The binder covers a largely helical surface of an HTH OST-type domain-containing protein from Moraxella lacunata, along with the neighboring loops. This surface mixes basic, acidic and hydrophobic side chains.

The target sequence is MERDLRKKPSFAKVLKIVHDVIIDYRGLNEWTSINLLAIEIAKRNPDLNPRIFGYQNIQEIIKAIDSKYFELDTDKTQIKLLSIKEK

The starting antibody Fv is VH: EVQLVESGGSVVQPGRALRLSCAASGITLSSGRTYWVRQAPGKGLEWLGYIGASDNNKYYADSVKGRFTISRDNSKNTLYLQMNSLRIEDTAVYYCAKAVYPTGSPVTYLVVWGQGTTVTVSS VL: QSVLTQPRSVSGSPGQSVTISCTGTSSDVEDDDDVSWYQQHPGKAPKFMIYDDSKRASGVPDRFSGSKSGNTASLIISGLQAEDEADYYCSSWNYGIREVFGGGTQLTVL

The two are predicted to dock like this:
């Protein structure tokens, strides 16, 4: 325990992890399957533990996103990264 | 050894076109995002756009949208920037940069940069 | 809408410490600026130096360190050496937004 003092990812860091995977494979304004996204996130982040954030799995973290940069479909099976107009 | 090498920069007149190349070795460009970044003389770094792991996944800054096109030839592990309707303000050093995961990071950063190629647009 | 503001120039003497600031503005609770730092010598490409606010990239001397407090990130260079004379850029990635670079800071070693 003491020998692994690395910081847990913040909620913002979790959003960046999701962003980086979506942007690599689908890009902005395109629907991405939450199940496939969770698989790729797990591959890239083997130390990510959803239980640290109070969730059973990565899919539930993604379904819980409430952010102006992301949109979930009504069935919560897909997520979209939105382009926000820059000023 | 990981390396990015840009080429194709030259002196051109306004309104002309130019194509830049970025050849990669020791890293596969189709593994994620690769960016074009430019730097006008005496100025800071300006992000231009990227191409993702999929060839269809492209994004451009407003300053170049519609005039510049990013593409990649996976068999040559080479990134391209097609610049059309060049303007004097496009005069800059053009860099390619690869987003990778540095040690212990769950997110990517622009870790690998080429040395740049110079484009001068003048009458 | 984040803008990264850096001082135009800073200076220091060999052996001293200098601090380069990078101040962002955040109007949203979801704007968390994980800051990275790049070093650029004249005529050369940017070199990736610091990421995740405070982690050193491979091969970067430990006299380079980073920190963040509120909306201000800092690059601290201790034991200043002549070869540290360069331009320094901070960068932030705001998800859903393009990568943002600060305007750059010219470090002079006197």
């Amino acid at each position: 325990m003491e020998r692994d003092l690395r910081k847990k990812p913040s909620f913002a860091k979790v959003l960046k992890i999701v962003h980086d995977v979506i942007i690599d494979y689908r890009g902005l304004n395109e629907w991405t399957s939450i199940n496939l996204l969770a698989i790729e996130i797990a591959k890239r982040n083997p130390d990510l533990n959803p239980r640290i954030f109070g969730y059973q799995n990565i899919q539930e973290i993604i379904k819980a996103i409430d952010s102006k940069y992301f949109e979930l479909d009504t069935d919560k099976t897909q997520i979209k990264l939105l382009s926000i107009k820059e000023k | 050894e990981v390396q990015l090498v840009e080429s194709g920069g030259s002196v051109v007149q306004p309104g002309r076109a130019l194509r830049l190349s970025c050849a990669a070795s020791g890293i596969t460009l189709s593994s994620g995002r690769t960016y074009w970044v430019r730097q006008a003389p005496g100025k800071g770094l300006e992000w231009l756009g990227y191409i993702g792991a999929s060839d269809n996944n492209k994004y451009y800054a407003d300053s170049v949208k519609g005039r510049f096109t990013i593409s990649r030839d996976n068999s040559k592990n080479t990134l391209y920037l097609q610049m059309n309707s060049l303007r004097i303000e496009d005069t800059a050093v053009y860099y390619c940069a690869k987003a990778v995961y540095p040690t212990g990071s769950p997110v990517t950063y622009l870790v690998v940069w080429g040395q740049g190629t110079t484009v001068t647009v003048s009458s | 809408q984040s803008v990264l503001t850096q001082p135009r120039s800073v200076s220091g003497s060999p052996g001293q410490s200098v601090t380069i600031s990078c101040t962002g503005t955040s109007s949203d609770v979801e704007d968390d600026d994980d800051v990275s730092w790049y070093q650029q010598h004249p005529g050369k490409a940017p070199k990736f130096m610091i990421y995740d606010d405070s982690k050193r990239a491979s091969g970067v001397p430990d006299r380079f360190s980073g920190s963040k407090s509120g909306n201000t990130a800092s690059l601290i260079i201790s034991g200043l050496q002549a070869e540290d004379e360069a331009d320094y850029y901070c960068s932030s990635w705001n998800y859903g937004i393009r990568e943002v670079f600060g305007g750059g800071t010219q470090l002079t070693v006197l």

Binder residues are marked VH or VL, and residues without a chain label belong to the target. Numbering runs sequentially along each chain and follows no antibody scheme. All structures and binding effects described here are computed, not measured.

The first step is VH Thr108Arg, and for this variant predicted binding to the target deteriorates. In CDR-H3, VH Thr108 hydrogen bonds to Asp20 through both backbone and side chain. Arginine gives up those bonds for a salt bridge with Asp24 and brings its positive charge close to Arg44. The new ion pair apparently cannot repay the lost bonds and likely repulsion.

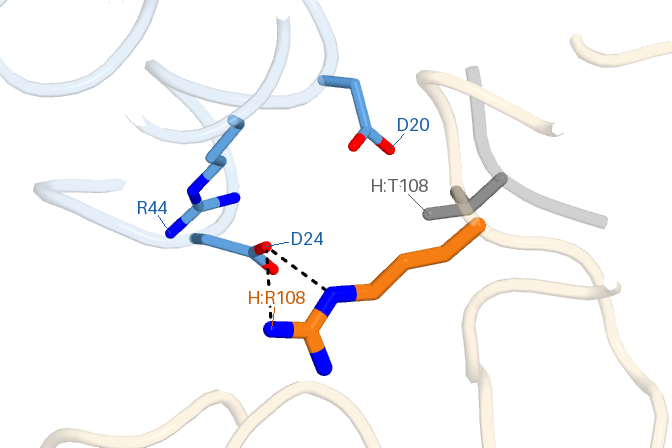
VH Thr108Arg beside Asp20, Asp24 and Arg44, with the old side chain gray, the new one orange and target residues blue, as in all close-ups. Dashes in these pictures mark polar contacts in a single prediction; the description keeps to bonds found in a majority of the models.

The VH Ser54Gly variant's predicted binding parallels that of the best design so far. This CDR-H2 serine only grazes Asp24 and Tyr25, and glycine still grazes Asp24. The hydroxyl seems to contribute little here, and the substitution is not kept.

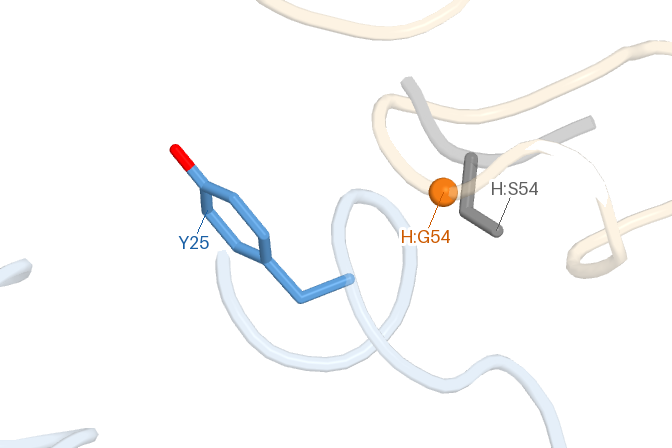
VH Ser54Gly near Tyr25.

When you put VL Trp93Gln into the binder, predicted affinity falls. The CDR-L3 tryptophan rests against His19, whereas glutamine finds no lasting contact. VL Asp31 also loses its hydrogen bond to Tyr69, and VL Asp34 its packing against Lys16. The broad indole ring may both cover the histidine and support neighboring contacts, which a flexible amide does poorly.

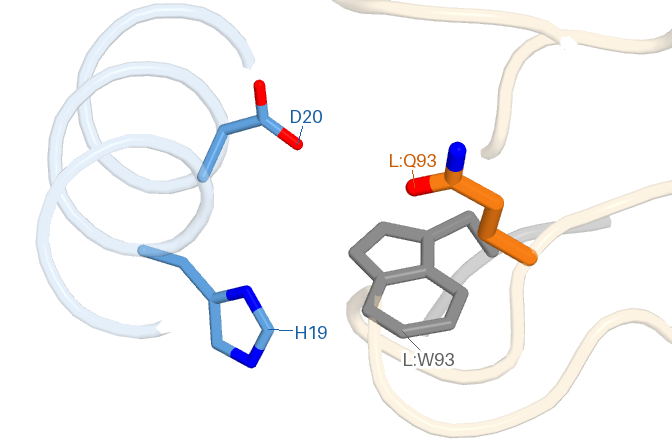
VL Trp93Gln with His19 and Asp20.

Relative to the best design so far, VH Tyr101Trp is predicted to bind worse. The tyrosine, in CDR-H3, lies against Arg44 and hydrogen bonds to it. The tryptophan variant cannot be placed reliably on the target, so its contacts are unknown. The larger ring may be hard to accommodate.

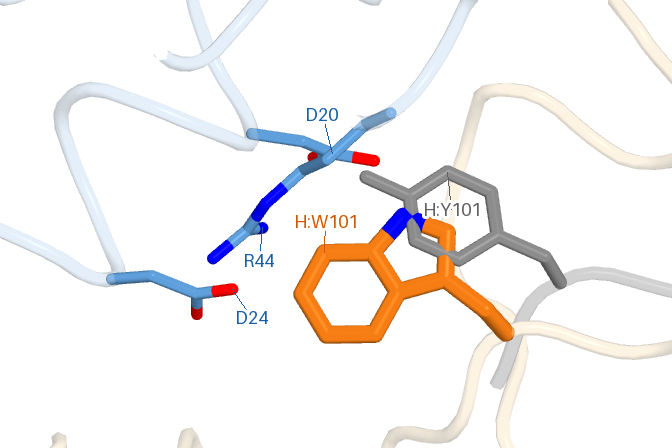
VH Tyr101Trp with Asp20, Asp24 and Arg44.

It seems that VH Tyr101Asn, at the same position, is inconsequential for predicted binding. Asparagine drops the Arg44 contacts. Elsewhere, VL Glu30 gains packing against Tyr69, while VL Asp32 loses a backbone hydrogen bond to Lys16. Since the Arg44 contacts appear dispensable, bulk is a better explanation for the tryptophan result than their loss. The tyrosine stays.

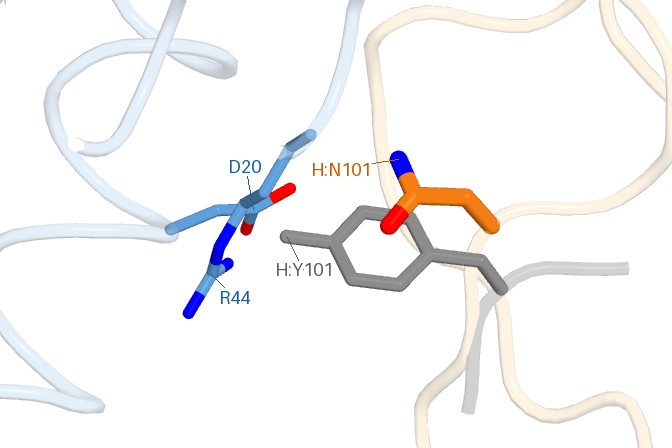
VH Tyr101Asn with Asp20 and Arg44.

For the VL Asp32Lys variant, binding is expected to persist essentially unchanged. The CDR-L1 aspartate touches Ala12 and makes its backbone hydrogen bond with Lys16, while lysine holds no steady contact. Tolerance of a charge reversal suggests that little depends on this side chain. The starting design remains the best so far.

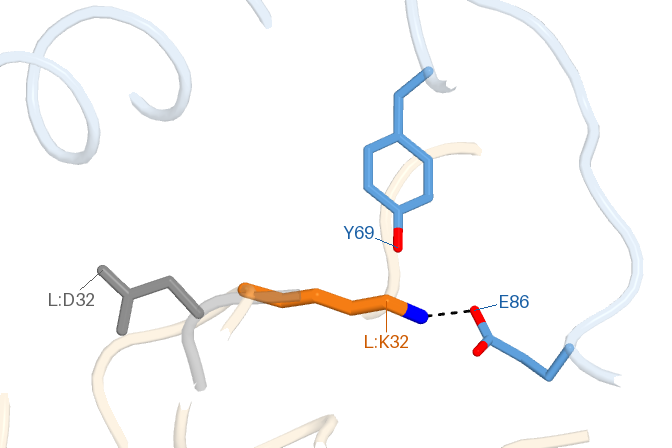
VL Asp32Lys with Tyr69 and Glu86, the old binder overlaid on the new pose.

The VH Gly32Ser variant is predicted to outperform the best design so far. Either residue at this CDR-H1 position merely brushes Asp24, and the gains appear in CDR-H2. VH Ala53 now packs against Asp24, and VH Ser54 adds a backbone-to-backbone hydrogen bond with Asp24 and leans on Tyr25, although VL Asp34 loses its salt bridge to Lys13. Serine is less flexible than glycine and may help seat the adjacent loop. The substitution is carried forward.

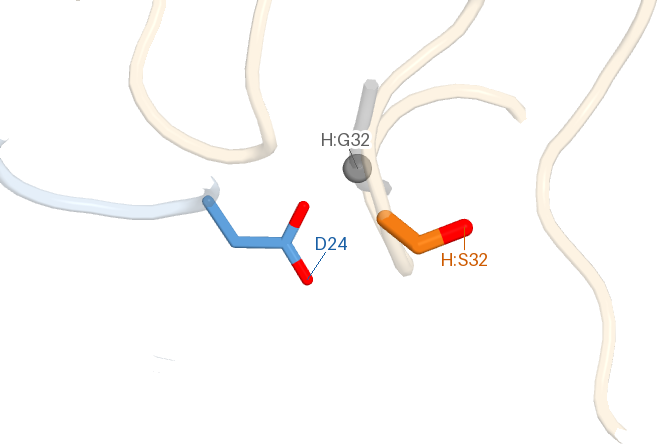
VH Gly32Ser near Asp24.

When you put VH Arg33Gly + VL Asp32Gly into this design, predicted affinity falls steeply, and no reliable pose emerges. VH Arg33, in CDR-H1, normally forms salt bridges with Asp20 and Asp24, packs against Ile23 and hydrogen bonds to Asp24 through its backbone. VL Asp32 supplies only its backbone bond with Lys16. Removing the arginine from its acidic partners is the likelier cause, especially as lysine is tolerated at VL position 32, but the paired substitutions cannot be separated.

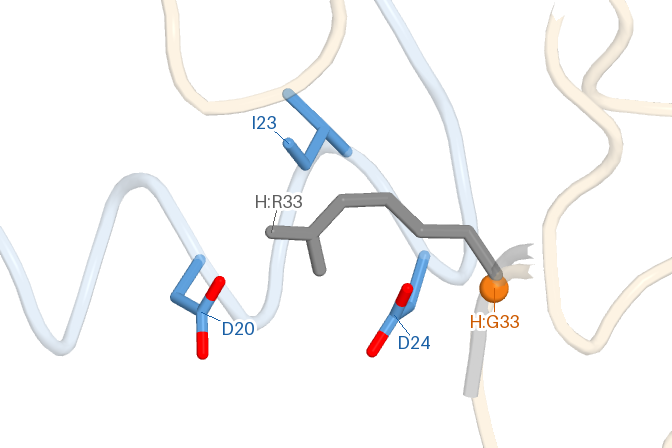
VH Arg33Gly with Asp20, Ile23 and Asp24, the variant overlaid on the earlier design's pose.

Relative to the best design so far, VL Glu30Gly is expected to bind worse. Neither residue at this CDR-L1 position touches the target consistently in this comparison, and VL Lys55 actually moves away from the like charge of Lys13. The contacts do not explain the decline, though glycine could loosen the loop.

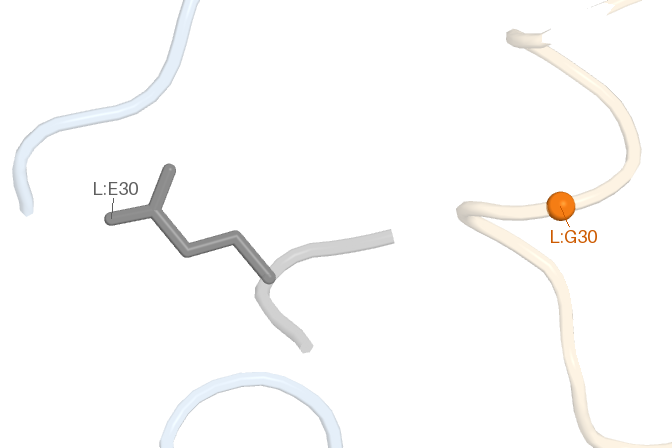
VL Glu30Gly, with no target residue close enough to draw.

It seems that VH Pro102Tyr is strongly unfavorable to predicted binding. Neither proline nor tyrosine holds a contact with the target, and the only packing lost is between VH Asn57 and Tyr25. That hardly accounts for so large an effect. Proline restricts the backbone, so it may keep CDR-H3 in a shape that presents other residues to the target.

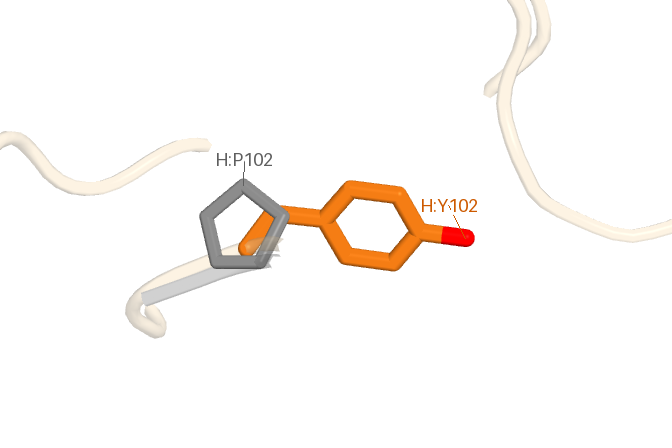
VH Pro102Tyr, with no target residue within drawing range.

For the VH Gly52Lys + VL Lys55Asp variant, computed binding deteriorates sharply, and the complex cannot be modelled with confidence. VH Gly52 in CDR-H2 just reaches Asp24, and VL Lys55 in CDR-L2 lies near Lys13, so on charge alone both substitutions look complementary. A long lysine may not fit where CDR-H2 approaches the target backbone, but neither substitution is tested alone.

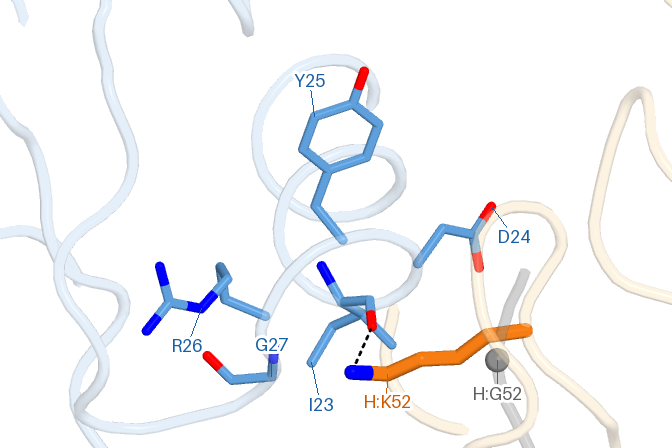
VH Gly52Lys beside the target segment from Ile23 to Gly27.

The VH Val107Ser variant is predicted to underperform the best design so far by a wide margin. In CDR-H3, the valine packs against Lys16, Ile17 and Asp20, and serine keeps none of these contacts. The binder shifts, with CDR-H2 trading contacts at Asp24 for new ones at Gly27 and the Tyr25 backbone. A branched, nonpolar side chain appears to anchor the loop on this helix in a way that a small hydroxyl cannot.

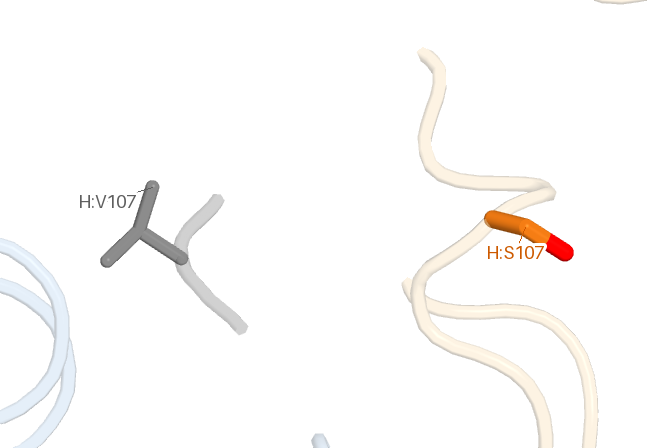
VH Val107Ser, the old binder overlaid on the new pose, with no target residue near enough to draw.

When you put VH Thr108Arg into the design that now carries VH Ser32, predicted affinity again falls. This time arginine keeps the backbone bond and packing with Asp20 and forms salt bridges to both Asp20 and Asp24. It still replaces the threonine's side-chain hydrogen bond and approaches Arg44, while VH Ser54 and VH Asn57 lose their packing against Tyr25. In both steps, extra salt bridging seems not to offset the cost of a long cation beside a target arginine.

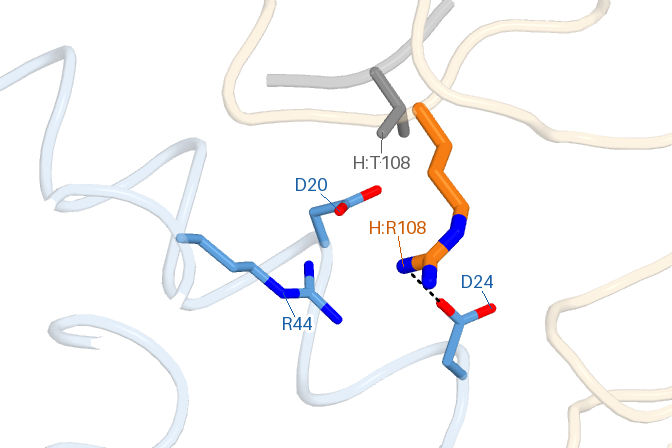
VH Thr108Arg in the VH Ser32 background, with Asp20, Asp24 and Arg44.

Relative to the best design so far, VH Asn57Glu is predicted to bind far worse, and its pose is uncertain. The CDR-H2 asparagine hydrogen bonds to the backbone of Ile23 and Asp24 and packs against Tyr25 and Arg26. An amide can donate hydrogen bonds to backbone carbonyls, whereas a carboxylate cannot. Glutamate would also add length and negative charge near Asp24, which may compound the loss.

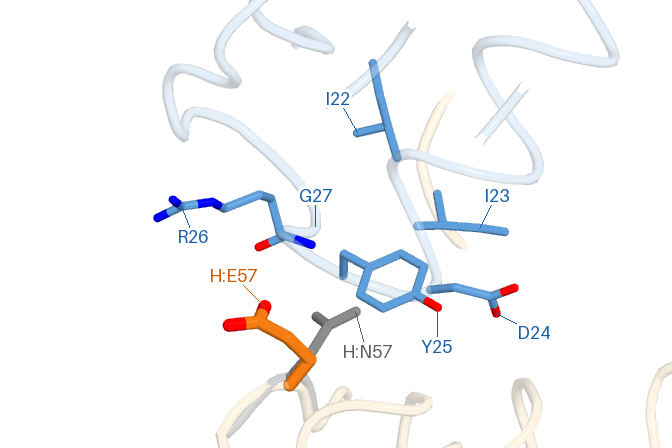
VH Asn57Glu with target residues Ile22 through Gly27, the variant overlaid on the earlier design's pose.

It seems that VH Pro106Ile + VL Ile97Val, when placed in the best design so far, is favorable to predicted binding. In CDR-H3, isoleucine retains the proline's contact with Ile17 and also reaches Lys13. In CDR-L3, valine retains the contact with Leu28 and adds Ile23. VH Tyr59 gains packing against Gly27 and a hydrogen bond to the Leu28 backbone, and VL Asp28 pairs with Lys68. Better nonpolar fit is a plausible reason, although neither substitution can take the credit alone. Both are carried forward.

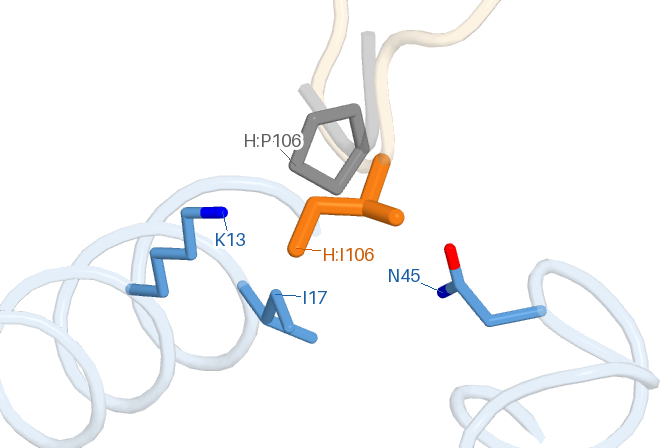
VH Pro106Ile with Lys13, Ile17 and Asn45.

For the VH Ser31Tyr variant, modelled binding deteriorates greatly. The CDR-H1 serine skims Asp24 and Arg44, and tyrosine skims only Arg44. VL Asp34 regains its salt bridge to Lys13, but VH Val107 loses its packing against Ile17, and VH Thr108 and VL Trp93 lose theirs against Asp20. The bulky ring may disturb how the binder sits on the helix without adding a useful contact of its own.

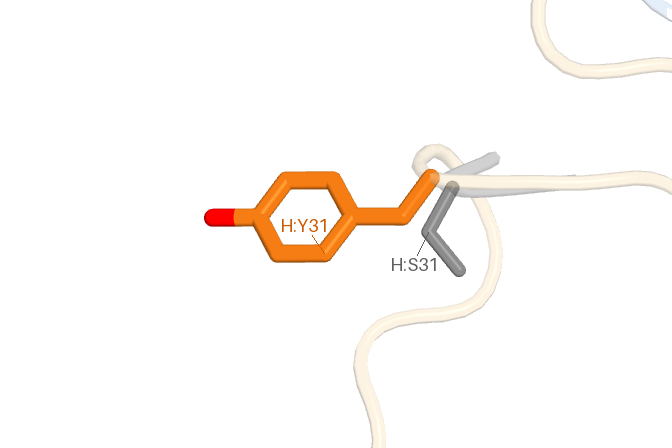
VH Ser31Tyr, with no target residue close enough to show.

The VL Tyr95Gly variant's predicted binding falls far below that of the best design so far. This CDR-L3 tyrosine nestles among Leu15, Lys16, His19, Tyr69 and Phe70, and its backbone hydrogen bonds with His19. Glycine retains only a glancing contact with Tyr69. The binder moves, VH Tyr59 lets go of Gly27 and Leu28, and the salt bridges to Lys13 and Lys16 rearrange. The new ion pairs apparently cannot replace an aromatic ring filling this largely nonpolar site.

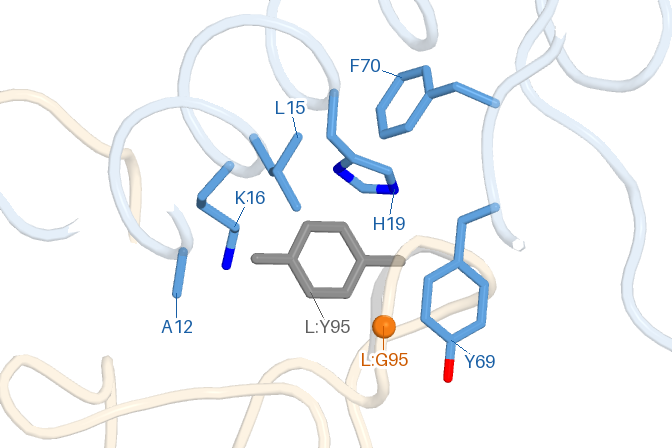
VL Tyr95Gly with Ala12, Leu15, Lys16, His19, Tyr69 and Phe70.

The best design overall carries VH Gly32Ser + VH Pro106Ile + VL Ile97Val. It is predicted to bind far better than the starting design, with a confidently modelled interface.

Its sequence is VH: EVQLVESGGSVVQPGRALRLSCAASGITLSSSRTYWVRQAPGKGLEWLGYIGASDNNKYYADSVKGRFTISRDNSKNTLYLQMNSLRIEDTAVYYCAKAVYPTGSIVTYLVVWGQGTTVTVSS VL: QSVLTQPRSVSGSPGQSVTISCTGTSSDVEDDDDVSWYQQHPGKAPKFMIYDDSKRASGVPDRFSGSKSGNTASLIISGLQAEDEADYYCSSWNYGVREVFGGGTQLTVL

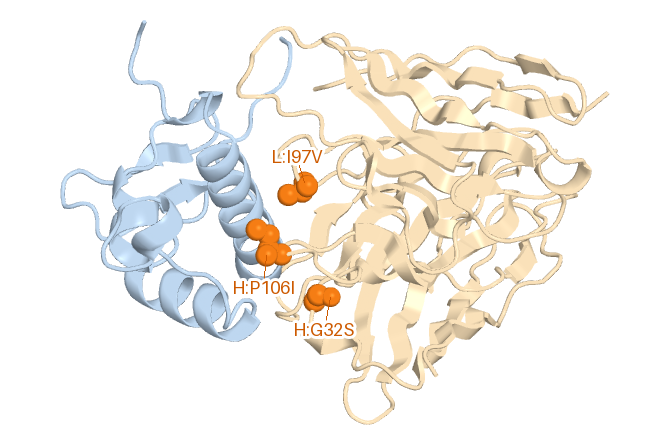
The whole final complex, with the target pale blue, the binder pale orange and side chains that differ from the start as orange spheres.

On this target, the predictions favor close packing along the helix that bears Lys16, Ile17 and His19. That means a branched nonpolar residue at VH Val107 and aromatic rings at VL Trp93 and VL Tyr95, the latter reaching toward Tyr69 and Phe70. As a pair, VH Ile106 and VL Val97 extend the nonpolar coverage toward Lys13 and Ile23.

Around Asp20 and Asp24, the predictions favor well-placed polar groups: a short hydroxyl at VH Thr108, a neutral amide at VH Asn57 for the target backbone and, most likely, the positive charge of VH Arg33. Residues with little direct contact matter too, with serine preferred at VH positions 31 and 32, proline at VH 102 and glutamate over glycine at VL 30. VH 54 and VL 32 appear more forgiving, as does VH 101 when made smaller.

The modelled results argue against bulky rings at VH 31 and VH 102, tryptophan at VH 101, arginine at VH 108 beside Arg44, and glutamate at VH 57. They also discourage trading a well-fitted side chain for a salt bridge simply because an opposite charge lies nearby.